# Nanobody design review: a Bacillales 2'-5' RNA ligase family protein

The target is a 2'-5' RNA ligase family protein from Bacillales.

Target sequence: MHFFIGIVPPDEYVCQTTRFQRQWPNNALPQDVEPHITVKAQGGLTPDGSWIDAVKCVCSGFPAFQVSLHQPMFFSRDVLFLSVRSEKIHSLHERLVHAISPSTELIKRYFELESYSPHLTLGQTYWGLTHEELMQMLRKAEQELTPYPTFDVNFVRIYREIERDRYVKYVDVPLARSEKGCS

Starting nanobody, numbered sequentially along the chain: DVQLVESGGGLVQPGGSLRLSCAASGFTSSISRMGWFRQAPGKEREFIGAIIVRADIAFYAVSEKGRFTISRDNSKNTLYLQMNSLRPEDTAVYYCAAQTKTLDLLEGYEYWGQGTLVTVSS

Here is the predicted structure of the unmutated complex.
Amino acid sequence: MHFFIGIVPPDEYVCQTTRFQRQWPNNALPQDVEPHITVKAQGGLTPDGSWIDAVKCVCSGFPAFQVSLHQPMFFSRDVLFLSVRSEKIHSLHERLVHAISPSTELIKRYFELESYSPHLTLGQTYWGLTHEELMQMLRKAEQELTPYPTFDVNFVRIYREIERDRYVKYVDVPLARSEKGCS
Amino acid sequence: DVQLVESGGGLVQPGGSLRLSCAASGFTSSISRMGWFRQAPGKEREFIGAIIVRADIAFYAVSEKGRFTISRDNSKNTLYLQMNSLRPEDTAVYYCAAQTKTLDLLEGYEYWGQGTLVTVSS
């Protein structure tokens, strides 16, 4: 059983993105997890939930902030994603990692800290698409997923694995409204 | 300090291939990402793609439609851009760039080479 923590686009865009992903019947991704931007990967998020209070403490001291989605990109030839711009997302990521304190090996395994690259996955060969299908998805994304939104992040979402690779919302953790923190 | 020197540019016919190299020297252990940009005459500089050095994972802008491949030789601190199926619209000065801080994927490139010219023409 695994957990991760993500940022969720506005509901309307989540629905739009999900409908888009479902145009490829062999794409398993939308059946297994909603569109999201991971801010803390699985490393150190143990099944006993002992880290949840630390996450709440970080978030209560972290003001709400803006995220923008931008042009599609590929990791290698295997992952098509919408790129992310935000002045604050790397800082939130770092605070979450430090508060959870996973091992150096887990930080490396899950591409955290220096390797953290915020993104919103549209499709991936792991989830059943070929590279050629990802190229087709890319072309349609530029037509169907624009304009890319800028939105406020007021909470982070903890996701829980309920079956292998399938994640659902577990709990939303609010961010600070602007000036309060964990004290 | 980091210094970047590109090489391998030149004249190539449409449909041809070319491999660009970028040699990095100086404080290379501090580099978190290395990338390729290009600038055609009268146009803004365009991001092509980059590699996340510690993860050894390349990422790409989509404008080249999968024709380009970025790789790195860790032992030589050299970044490569393999360009295939070249078209006249690929004519540009190609720049290597490096980032030492982890920032958004498209921003924060601090160090730049002087560029190498690629001309695609019959």

All structures and changes in binding described here come from computation, not measurement.

## 1. L106F

The first mutation replaces L106 in the binder's CDR3 with phenylalanine. The starting design cannot be placed reliably on the target, so the leucine has no known partners. For binding, L106F is predicted to be harmful. The mutant's placement is also uncertain, leaving no contacts to explain the result, and the starting design stays.

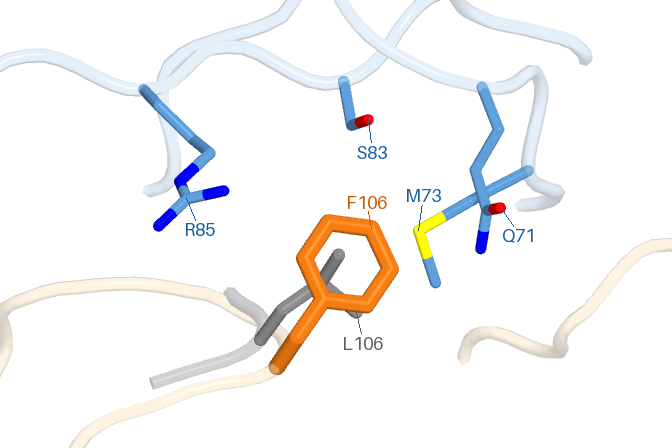
L106F near target Q71, M73, S83 and R85, with the old side chain gray, the new one orange and target residues blue. Here and below, any dashes link polar atoms that lie close in one sampled model; only those that persist from model to model count as bonds in the text.

## 2. R54G and A55R

These mutations move an arginine one place along CDR2 and leave glycine behind. Neither original residue has established contacts. If the pair is engineered into this binder, the target is expected to find it a looser partner. No dependable binding mode emerges, and the pair is discarded without showing which mutation is responsible.

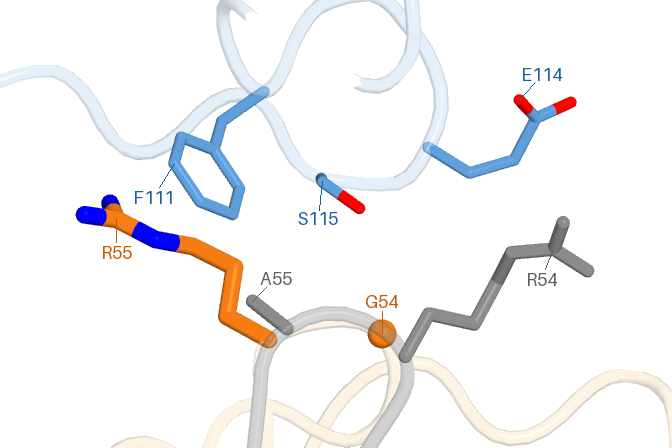
R54G and A55R beside target F111, E114 and S115.

## 3. L103F and D104E

In CDR3, L103 becomes aromatic and D104 becomes a longer acid, again with no known partners beforehand. This mutant is one to drop, as it is predicted to bind worse. Its position on the target remains unresolved, so the cause is unclear.

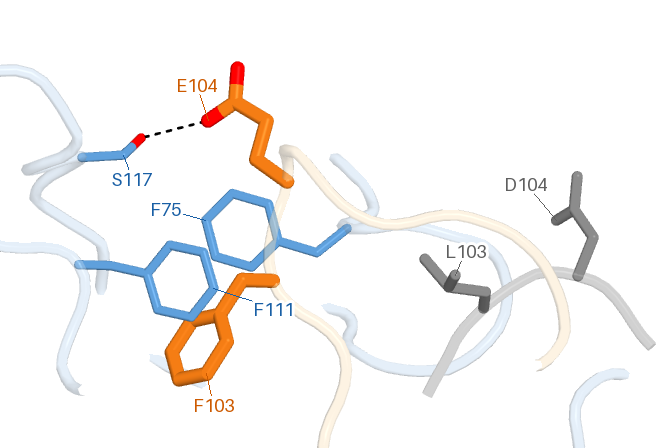
L103F and D104E near target F75, F111 and S117, with the old binder overlaid on the new pose.

## 4. R54L and L106M

Still on the unplaced starting design, R54 in CDR2 becomes leucine and L106 in CDR3 becomes methionine. For binding, the combination is computed to be beneficial, and it becomes the best design so far.

A credible complex appears, with binder L54 against target E114 and binder M106 against target Q71 and M73. Leucine may suit the nonpolar stem of the glutamate, while flexible methionine may adapt well to its neighbors. Neither mutation can take the credit alone.

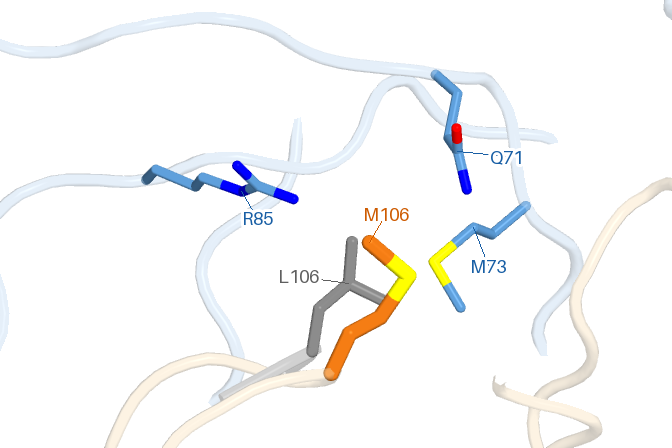
L106M with target Q71, M73 and R85.

## 5. I52L

With R54L and L106M carried forward, I52 in CDR2, which rests against target S115, becomes leucine. The target is expected to find this mutant a looser partner, so I52 stays. The complex loses its defined arrangement. Since the two side chains match in size and are both nonpolar, the position of the branch probably matters.

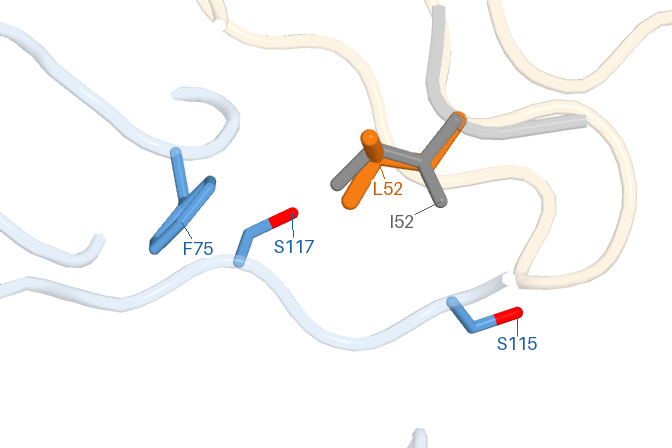
I52L beside target F75, S115 and S117.

## 6. I52H

Histidine now replaces the same isoleucine next to target S115. The I52H mutant is dropped, with far worse predicted binding. It has no reliable placement, perhaps because a flat, polar ring cannot reproduce isoleucine's fit.

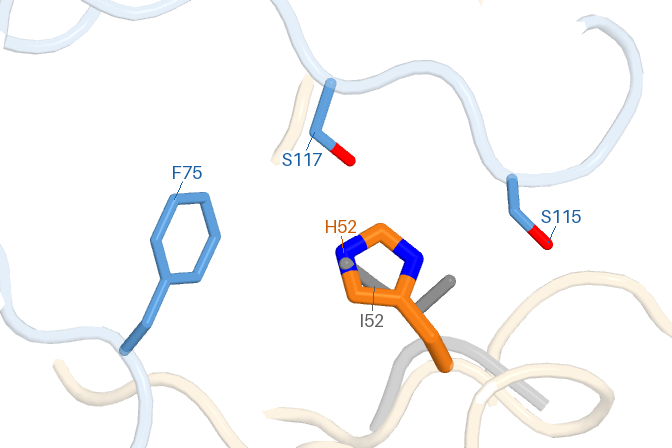
I52H beside target F75, S115 and S117.

## 7. S30R and T102D

S30 in CDR1, which only grazes target E114, becomes arginine. T102 in CDR3, which lies against target H90 and hydrogen-bonds to the E114 backbone, becomes aspartate. In the prediction, the pair harms binding, and it is set aside.

Binder R30 finds no consistent partner. D102 makes a backbone hydrogen bond to target H90 in place of threonine's contacts, and binder L103 loses its own backbone bond to H90. An acid near target E114 may be unfavorable, though its effect is not isolated.

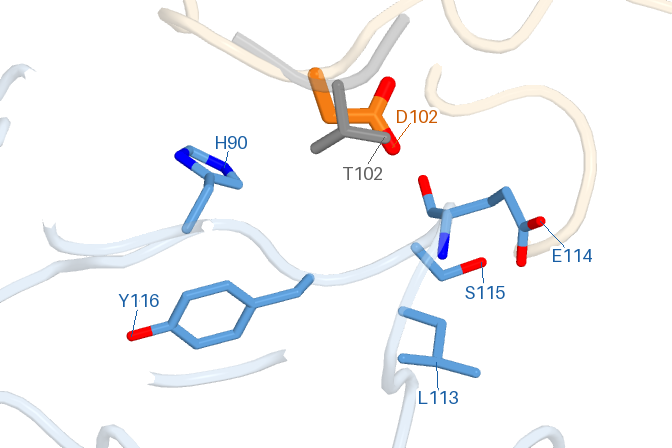
T102D among target H90, E114, S115 and Y116.

## 8. L105Y

L105 in CDR3, in contact with target F81, becomes tyrosine. With L105Y built in, the target is predicted to find the binder a tighter partner, making this the best design so far.

The tyrosine lies against target M73, S83 and R85. Its broad ring probably covers this strand surface better than leucine does, enough to outweigh a lost backbone hydrogen bond from binder L103 to target H90.

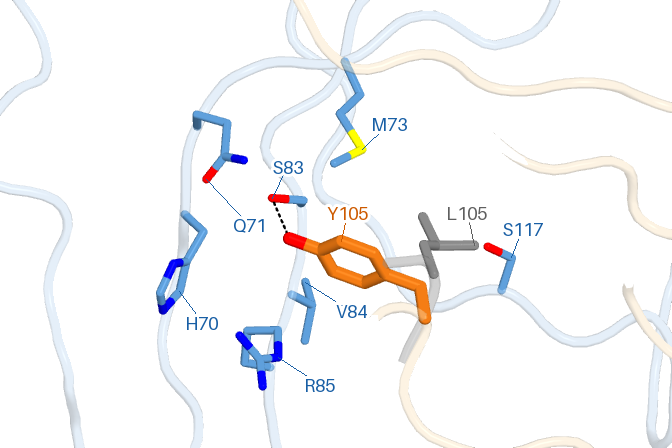
L105Y with target residues including M73, S83, R85 and S117.

## 9. I52R and L54K

Positive charges replace two CDR2 residues: I52, which meets target S115, and L54, which meets target E114. This mutant is rejected, since it is modelled to bind far worse. No trustworthy complex remains. Long, charged side chains may be poor substitutes for compact nonpolar ones here, but the pair does not separate their effects.

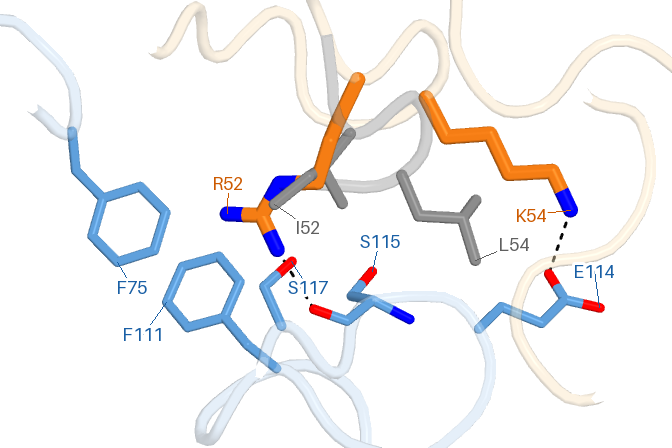
I52R and L54K near target F75, F111, E114 and S115.

## 10. I52S and T102H

Binder I52, beside target S115, shrinks to serine. Binder T102, which touches target H90 and E114 and hydrogen-bonds to the latter's backbone, becomes histidine. For binding, the pair is predicted to be very harmful, and it is not kept. The binder can no longer be positioned with confidence, so contacts cannot assign the blame.

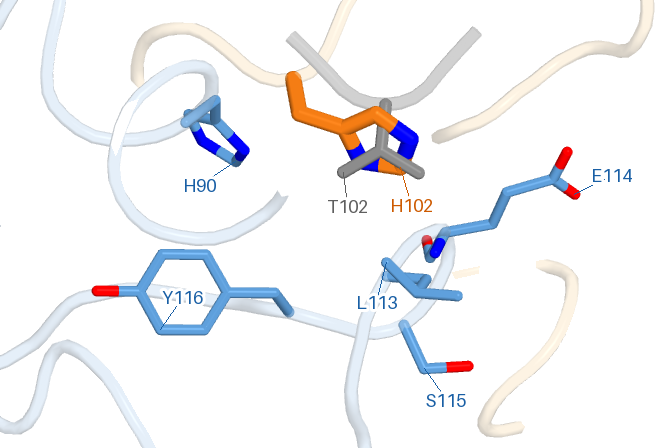
T102H among target H90, E114, S115 and Y116.

## 11. I52S

Serine replaces binder I52 at target S115, this time alone. If I52S is introduced, the target is expected to find a far looser partner, so isoleucine stays.

The placement again becomes uncertain, showing that I52S can do this without T102H. Together with the leucine and histidine mutants, this suggests a need for both isoleucine's nonpolar bulk and its particular shape.

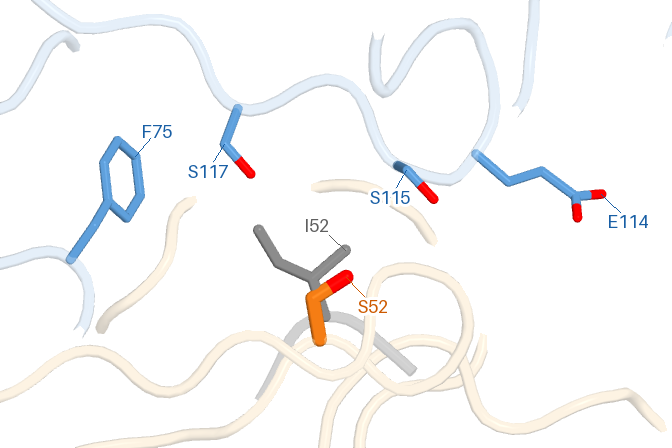
I52S beside target F75, E114, S115 and S117.

## 12. D56G

D56 in CDR2, which has no lasting contact with the target, becomes glycine. The D56G mutant is a keeper: it is predicted to bind better, and the mutation joins R54L, L105Y and L106M in the best design so far.

G56 has no regular partner either, but binder framework residue Y60 gains a contact with target S76. The benefit is probably indirect, arising from a freer loop backbone or the removal of a charge.

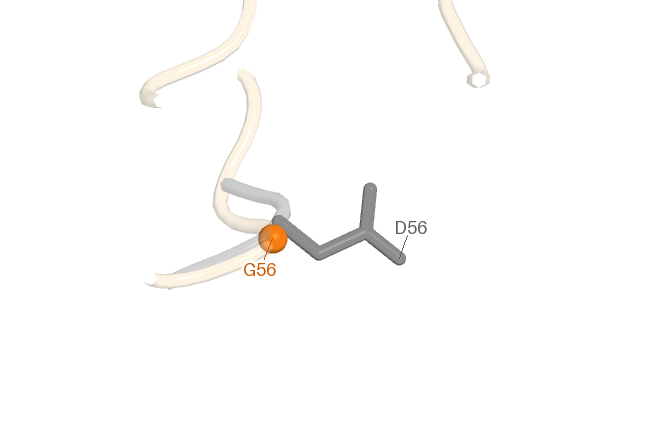
D56G, with no target residue near enough to be drawn.

## 13. T102W

Binder T102, which now only brushes target H90 and E114, becomes tryptophan. For binding, T102W is computed to be strongly harmful, and threonine is retained.

The tryptophan reaches target H90 and P118, and binder E107 gains a salt bridge to target R85. These added contacts do not explain the loss. One possibility is that accommodating the large ring strains CDR3.

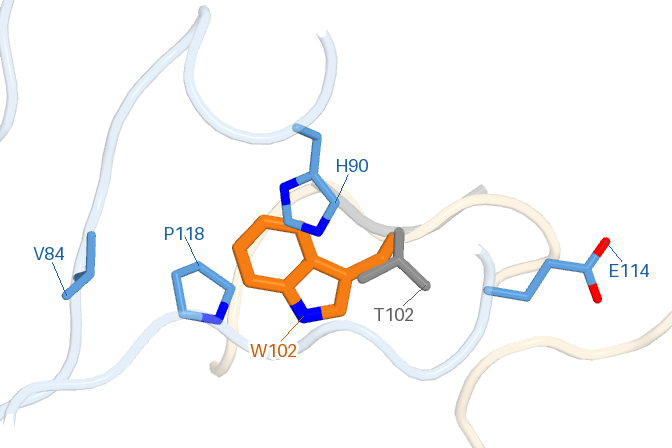
T102W with target V84, H90, E114 and P118.

## 14. L54K

Binder L54, resting against target E114, becomes lysine with no accompanying mutation. The target is predicted to find this a much looser partner, so leucine stays.

Although lysine could in principle pair with the glutamate, the complex loses its definition. The starting design, with arginine here, also lacks a clear binding mode, which suggests that this site rewards nonpolar contact over charge pairing.

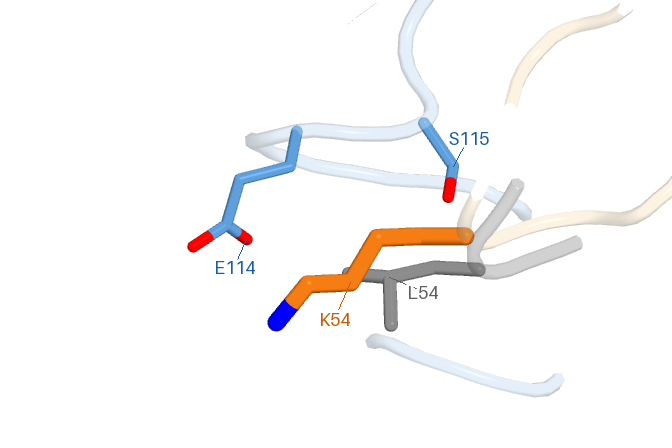
L54K beside target E114 and S115.

## 15. Y105L

Binder Y105 reverts to leucine. In the best design so far, the tyrosine nestles among target M73, F75, F81, S83, S117 and P118, and hydrogen-bonds to the backbone of S117 and P118. The Y105L mutant is one to drop, with far weaker computed binding.

Leucine touches only target F81 and S117. Elsewhere, binder T102 settles against target E114, the binder L103 backbone bonds to target H90, and binder E107 forms a salt bridge with target R85. These gains apparently cannot replace tyrosine's ring and hydrogen bonds.

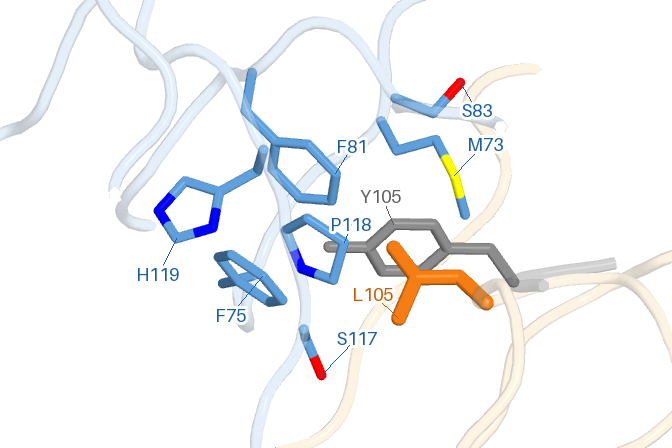
Y105L among target M73, F75, F81, S83, S117 and P118.

## The resulting design

The best design overall carries R54L, D56G, L105Y and L106M. It is predicted to bind far better than the start, through a confidently modelled interface.

Final sequence: DVQLVESGGGLVQPGGSLRLSCAASGFTSSISRMGWFRQAPGKEREFIGAIIVLAGIAFYAVSEKGRFTISRDNSKNTLYLQMNSLRPEDTAVYYCAAQTKTLDYMEGYEYWGQGTLVTVSS

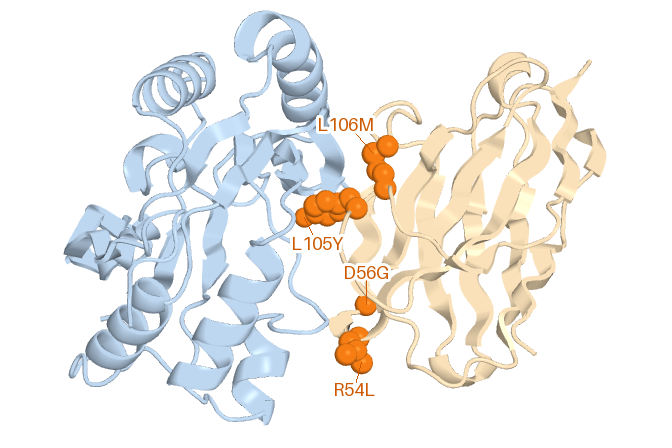
The final complex, with the target pale blue, the binder pale orange and side chains that differ from the start as orange spheres.

## What this target wants from a binder

In CDR3, the predictions favor tyrosine at 105, covering the target's strand surface and bonding to the backbone of the neighboring loop. Beside it, binder M106 meets target Q71 and M73, and binder D104 forms a salt bridge with target R85. In CDR2, they favor isoleucine at 52 and leucine at 54, against target S115 and E114, and glycine over aspartate at 56.

Other modelled contacts look worth preserving, though none is tested individually. Binder A55, I57 and F59 cover the aromatic patch of target F75 and F111, while binder R33 hydrogen-bonds to target Y116 and S117. Binder A58 and Y60 pair backbone to backbone with target S76 and F74. In the framework, F47, V62 and K65 lie against a nonpolar target surface including M73, M135 and L138, and G66, F68 and T69 hydrogen-bond to target R77.

The predictions disfavor every tested replacement of binder I52, even leucine, along with lysine at 54, tryptophan at 102 and leucine at 105. At these positions, they appear to reward a well-fitted side chain more than an opposite charge or extra contacts elsewhere.